A minibinder against a DUF4373 domain-containing protein

The surface covered by the binder lay on a DUF4373 domain-containing protein from Bacteroidaceae. It consisted of loops and adjoining helices, where tyrosines and aliphatic side chains mingled with histidines, asparagines and lysines. The binder was a helical miniprotein of 67 residues.

Target sequence: MKSVISDNKIIPFLPCYNVRTSQLHETKVSDLKTVYGCNGYAVYDYIENEIFRTGNHSLYWCKNMLCRVADYWALSPEEVEKIVEYCIQVDLFNAELYTKYHILTSAEIRQQYNNAGFFMAVNS

Starting binder sequence: SEEEEEIEENIPALEYMIDMLKKSPEKTPRKIEALKKLEKALKKLKKKKISNDDTSRVINENLGALN

Predicted structure:
């Protein structure tokens, strides 16, 4: 089997997609669900999945992405914006990278990305 | 305005990505192509010859090159 290091983030079937989340991370997700309910989780989950689906470790938060997330879940852009801001407040996304560059990422997301990339990099 | 805010947000992101790609020790074809596209988008954005939506798309399409 050949794998390519670069952007080839062929995600192997990792049986424990959630096993890499920390207990602190799960608490933050629980807080999001408490404040914003299923809509809060849906927005966060969409963004996280979009990052990994495109083979990235981060996402540029822009009007296009805001509208795409809002349209997908049939939420107002205003509610999506509030949810994303809350994710920043509870450190589900890194505040510095968001404030400086409008980039959404986190240590947890980057660690999950690195674990998948490590698997592919070792096999190349 | 909203347009000016988007421009002010896009420029730092473009500059950050360009700097990261220039500092990268490994210059893969993807990184070279990404750098070319990002520098072009930054130049056009400063001259207002590219839309914010097109700029944001270029940024998102090339984030993966930062690896």
């Amino acid at each position: 089997m050949k794998s390519v290091i670069s952007d080839n983030k062929i995600i192997p079937f990792l049986p424990c997609y959630n096993v890499r989340t920390s207990q602190l991370h799960e608490t933050k997700v629980s807080d999001l669900k408490t404040v914003y309910g299923c809509n809060g989780y849906a927005v966060y989950d969409y963004i996280e999945n979009e990052i990994f689906r495109t083979g990235n470790h981060s996402l540029y938060w822009c009007k296009n992405m805001l509208c795409r997330v809002a349209d997908y879940w049939a939420l107002s852009p205003e509610e999506v914006e509030k949810i994303v801001e809350y994710c920043i407040q509870v450190d589900l996304f890194n505040a510095e990278l968001y404030t400086k560059y409008h980039i959404l990422t986190s240590a947890e997301i980057r660690q999950q990305y690195n674990n998948a990339g490590f698997f592919m990099a070792v096999n190349s | 305005s909203e347009e000016e805010e988007e421009i002010e947000e896009n420029i730092p992101a473009l500059e950050y990505m360009i700097d990261m790609l220039k500092k990268s020790p490994e210059k893969t074809p993807r990184k070279i192509e990404a750098l070319k596209k990002l520098e072009k988008a930054l130049k056009k954005l400063k001259k207002k010859k590219i839309s914010n939506d097109d700029t944001s798309r270029v940024i998102n399409e090339n984030l993966g090159a930062l690896n």

The starting design presented its first and third helices to this surface. Binder residues N10, A13, S56, I59, N60 and L63 surrounded Y60 in a target loop. Around them, binder Y16 lay against target Y101 and I103, binder E2 formed a salt bridge with target K63, and binder N67 reached target Y113. Every structure and binding outcome described here was computed, and none was measured.

1. The binder carrying I59V, in the third helix, was predicted to underperform the starting design by a wide margin. The isoleucine had rested against target Y60, whereas the valine design could not be placed reliably on the target. Valine is shorter by one carbon, so reach toward the ring may have mattered. The starting design remained the running best.

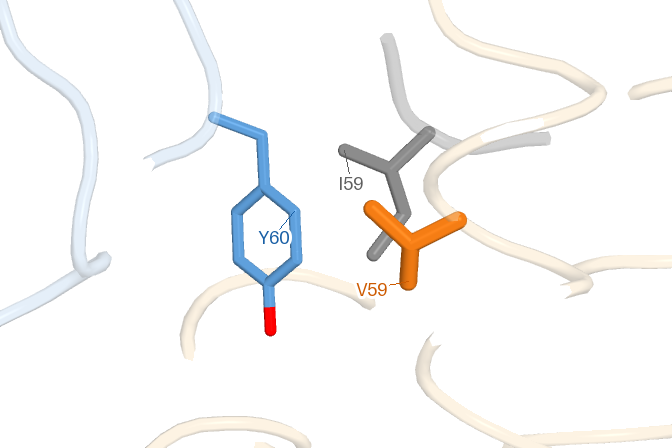
Binder mutation I59V beside target Y60, with the old side chain in gray, the new one in orange and the target in blue. Each close-up shows one of several predicted models, with close polar atoms joined by dashes; only those that persist from model to model count as bonds in the text.

2. N10W, in the first helix, left a far weaker predicted binder. The asparagine had packed against target Y60 and hydrogen-bonded to it through both side chain and backbone. With tryptophan, no dependable binding arrangement emerged, perhaps because the indole was too bulky for so close an approach. The mutation was dropped.

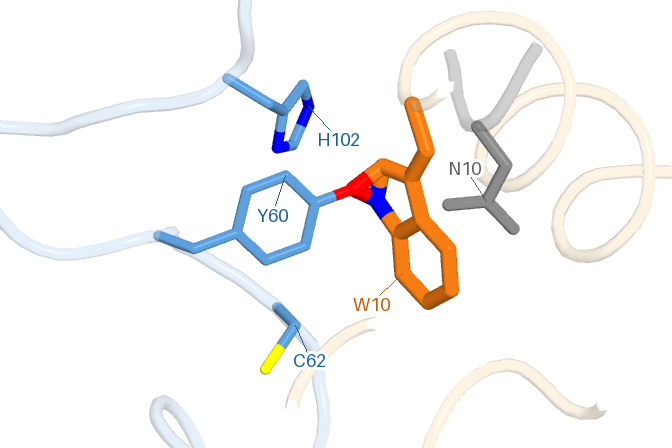
Binder mutation N10W with target Y60, C62 and H102.

3. With L63H, the binder was expected to bind much less tightly. This third-helix leucine had covered target L59 and Y60, and its replacement left the binder's position uncertain. A polar imidazole was probably a poor substitute against these largely nonpolar side chains, and leucine stayed.

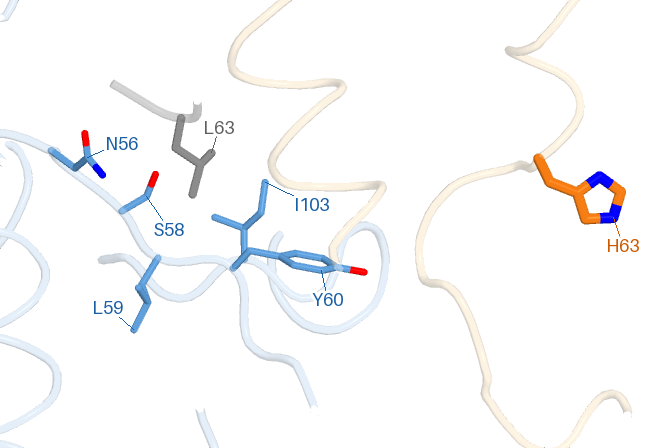
Binder mutation L63H, overlaid on the earlier design's pose, with target N56, S58, L59, Y60 and I103.

4. Given A13W, the design was expected to fall far short of the running best. The first-helix alanine had set its methyl group against target Y60. The tryptophan design had no well-defined placement, plausibly because the large ring lacked room, and it was set aside.

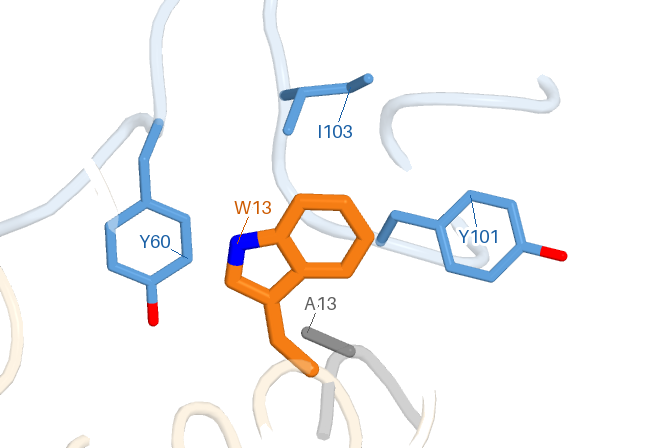
Binder mutation A13W with target Y60, Y101 and I103.

5. S56V, in the third helix, was a loss for predicted binding. Serine and valine both lay against target Y60 and C62, so the contacts did not explain the difference. Valine's branched shape, which suits helices rather poorly, may have contributed. Serine was retained.

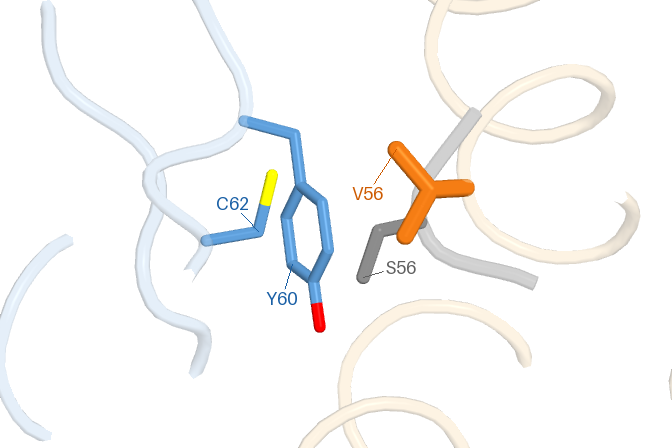
Binder mutation S56V with target Y60 and C62.

6. The binder carrying D53S roughly matched the running best in modelled binding. The aspartate, in the third helix, had only grazed target N64, while serine hydrogen-bonded to it through side chain and backbone. Such bonds may have gained little over those available from water. The mutation was not kept.

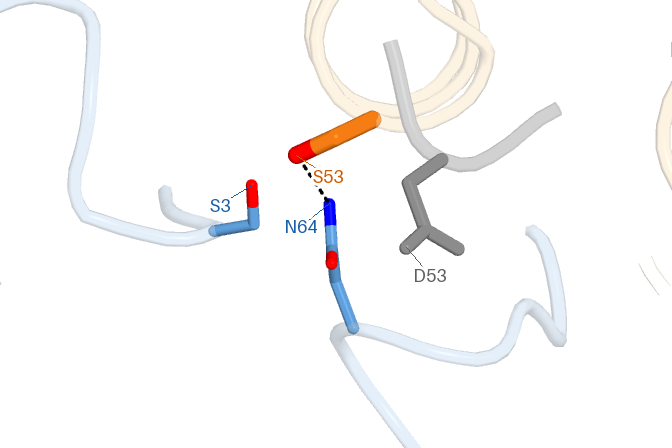
Binder mutation D53S with target S3 and N64.

7. N10A made the design a stronger predicted binder. Alanine gave up the asparagine's packing and side-chain hydrogen bond with target Y60 but preserved the backbone bond. Nearby, binder A13 gained contact with target Y101, and the backbone of binder E9 lost its bond to target Y60. Together with the tryptophan result, this suggested that a small side chain let the first helix settle more comfortably, perhaps aided by alanine's preference for helices. This design became the running best.

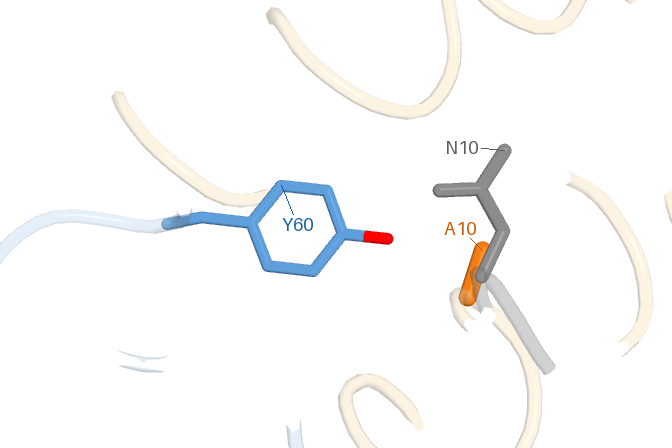
Binder mutation N10A with target Y60.

8. With N60Q, in the third helix, the binder was expected to bind about as tightly as before. Either amide packed against target Y60 and hydrogen-bonded to its backbone, while the binder's backbone at this position bonded to target N56. Binder N67 lost its hydrogen bonds to target H57 and Y113 and its packing on the latter, at no evident net cost. The running best was unchanged.

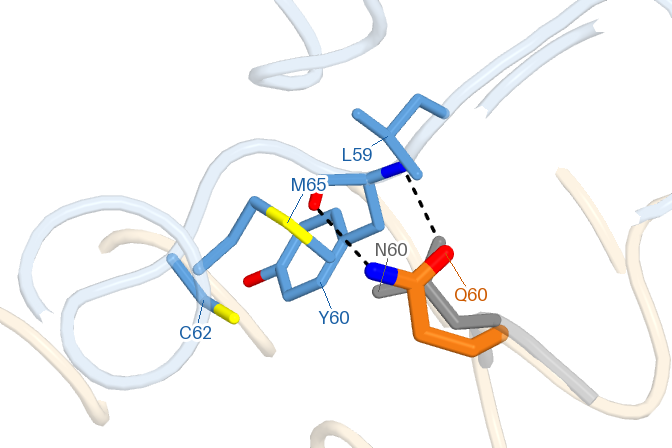
Binder mutation N60Q with target L59, Y60, C62 and M65.

9. Given A13L, the design was expected to trail the running best by a long way. Leucine kept alanine's contacts with target Y60 and Y101 and also reached I103. However, binder Y16 came away from target I103, binder L63 came away from target Y60, and binder N67 lost its hydrogen bond to target Y113. The larger side chain seemed to act as a wedge, gaining local contact at the expense of the wider fit. Alanine stayed.

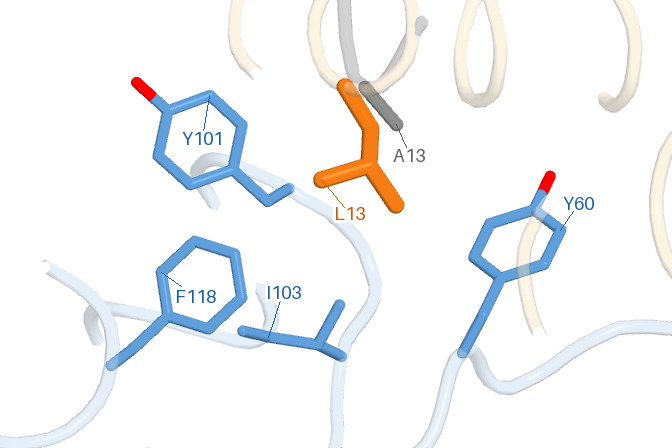
Binder mutation A13L, with the old binder overlaid on the new pose, beside target Y60, Y101, I103 and F118.

10. I59W was a large loss for predicted binding. Isoleucine had touched target Y60, but the tropolone-sized space one might imagine there was never established, since the tryptophan design could not be positioned with confidence. With both a smaller and a much larger residue faring badly, the site appeared to require a close match of shape. Isoleucine was retained.

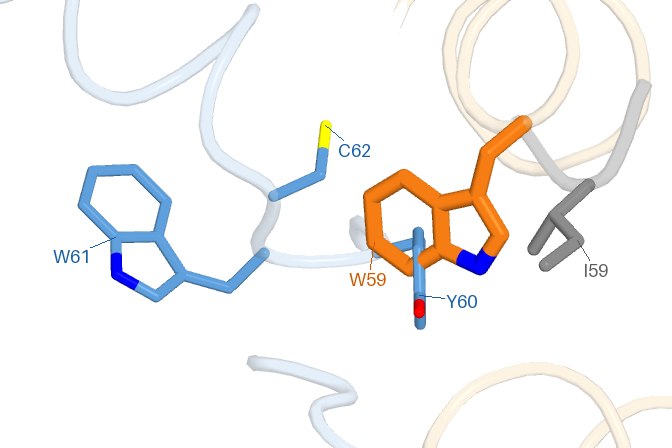
Binder mutation I59W, overlaid on the earlier design's pose, with target Y60, W61 and C62.

11. The binder carrying L66S was predicted to perform far below the running best. This leucine, near the end of the third helix, had made no persistent target contact, yet the serine design yielded no trustworthy complex. Direct contacts offered no explanation, though leucine may have supported the binder's own fold. The mutation was discarded.

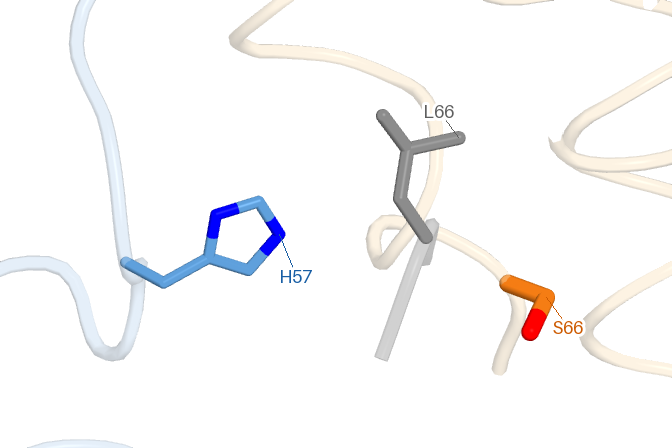
Binder mutation L66S, overlaid on the earlier design's pose, with target H57.

12. E9K, in the first helix, left the binder stronger in the predictions. Glutamate had both hydrogen-bonded to target H102 and packed against it. Lysine kept only the packing, and binder A13 lost contact with target Y101. These losses did not account for the improvement, which might have reflected a more favorable charge distribution. E9K joined N10A in the running best.

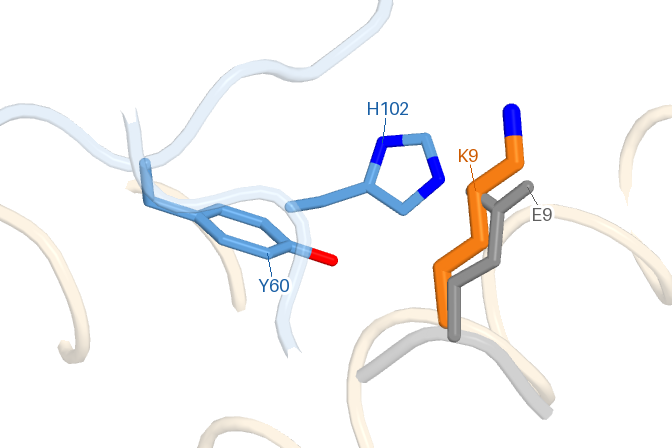
Binder mutation E9K with target Y60 and H102.

13. With E39Q, the binder was expected to hold the target about as tightly. Neither residue made lasting contact with the target from this second-helix position, which probably explained why removing the charge mattered little. The mutation was not carried forward.

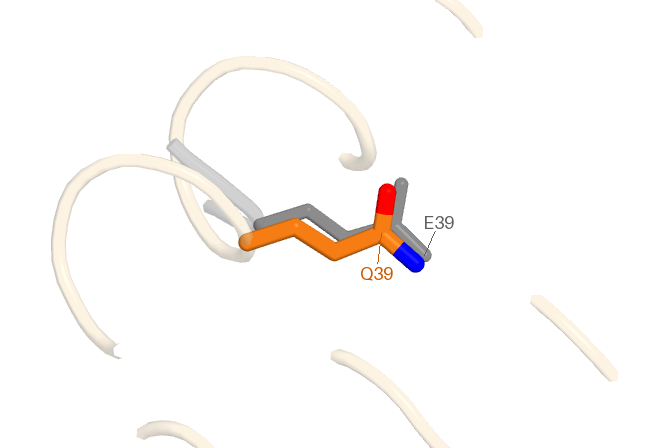
Binder mutation E39Q, with no target residue near enough to be drawn.

14. Given N67Q, the design was expected to roughly equal the running best. The terminal asparagine had hydrogen-bonded to target H57 and Y113 and leaned on that tyrosine, whereas glutamine merely brushed H57. These contacts at the end of the chain therefore seemed to contribute little. Asparagine remained.

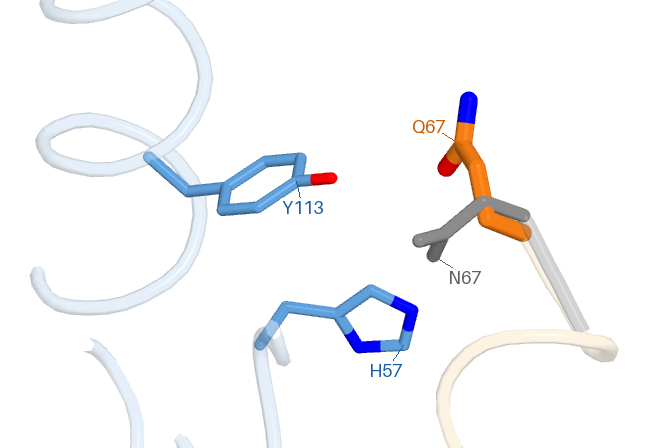
Binder mutation N67Q with target H57 and Y113.

15. L66H was a severe loss for computed binding. Leucine had lightly touched target H57 in the running best, and histidine found no stable partner on the target. The binder shifted, and its N67 gained a hydrogen bond to the backbone of target G55. As with serine, a polar replacement may have disturbed packing that kept the third helix in place. Leucine was kept.

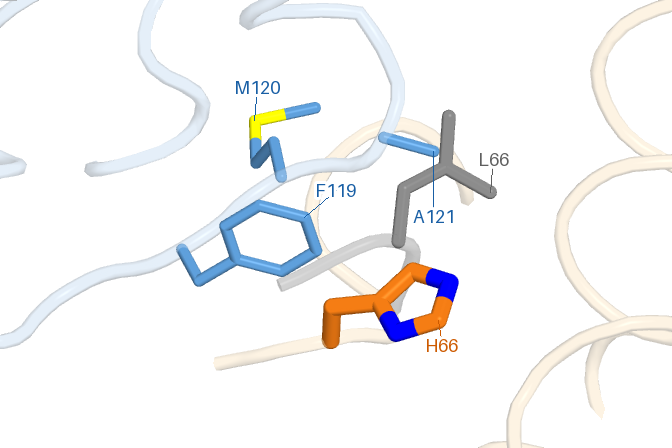
Binder mutation L66H, with the old binder overlaid on the new pose, beside target F119, M120 and A121.

16. The binder carrying N60Q, this time alongside E9K, was predicted to outperform the running best. Glutamine preserved the hydrogen bonds to target N56 and the Y60 backbone, added a bond to the backbone of target S58, and packed against target L59 instead of Y60. Its extra length apparently let it engage more of the loop. Because the same mutation had been neutral in design 8, the benefit may have depended on binder K9. This design became the running best.

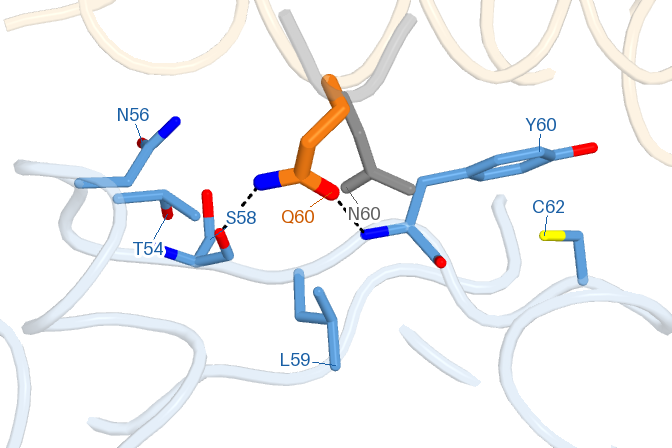
Binder mutation N60Q with target T54, N56, S58, L59, Y60 and C62.

17. R30P left an about equally good predicted binder. The second-helix arginine had only skimmed target Y113, and proline made no sustained target contact. Proline often disrupts helices, but this position appeared to tolerate it and had little contact to lose. The mutation was not adopted.

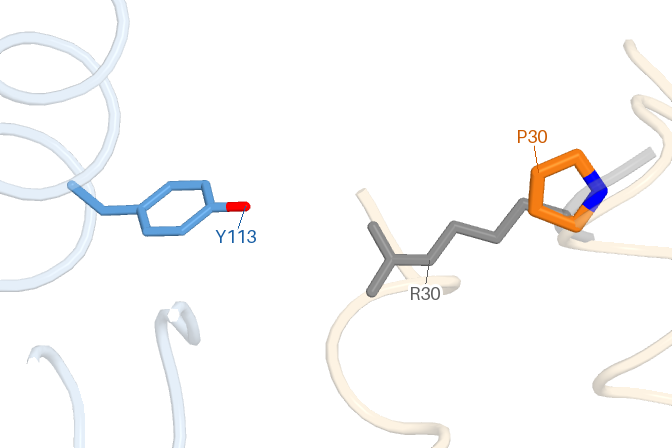
Binder mutation R30P with target Y113.

18. With A13V, the binder was expected to bind about as tightly as the running best. Alanine had contacted target Y60, and valine extended to target Y101 and I103 as well. Valine seemed compact enough to fit where leucine and tryptophan had not, although those were tried in earlier backgrounds. The added contact brought no clear benefit, and alanine stayed.

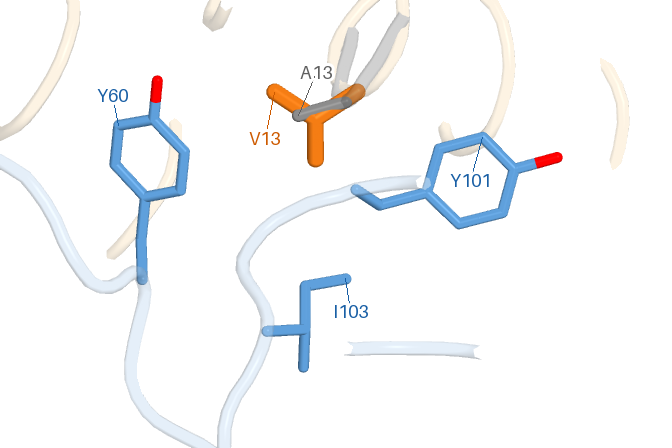
Binder mutation A13V with target Y60, Y101 and I103.

The best design overall was design 16, which combined N10A, E9K and N60Q. It was predicted to bind far better than the starting design, and its interface was modelled with confidence.

Final binder sequence: SEEEEEIEKAIPALEYMIDMLKKSPEKTPRKIEALKKLEKALKKLKKKKISNDDTSRVIQENLGALN

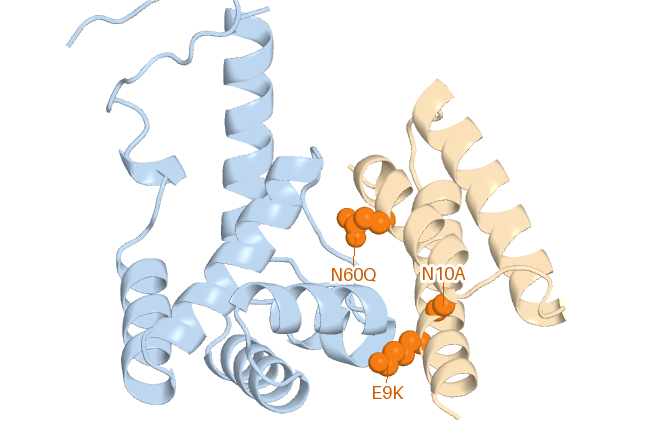
The whole final complex, with the target in pale blue, the binder in pale orange and the side chains that differ from the start as orange spheres.

The predictions favored a binder that fitted closely around target Y60 and its loop. On the binder's first helix, this meant small side chains: alanine at position 10, and alanine or valine at 13. Lysine was preferred to glutamate at 9, beside target H102. On the third helix, the predictions favored serine over valine at 56, nonpolar isoleucine at 59 and leucine at 63, and, with K9 present, glutamine at 60 to bond with the backbone of the target loop. Binder E2 and E6 met target K63, and binder Y16 covered target L97, Y101 and I103, but these positions were never varied.

The changes to avoid in the binder were bulky residues at 10 or 13, a smaller or much larger residue at 59, and polar replacements for the leucines at 63 and 66, even though the latter scarcely met the target. The mutations tried at binder positions 30, 39, 53 and 67 made little difference. Predicted binding seemed to depend more on the fit around the central tyrosine than on added contacts at the edge.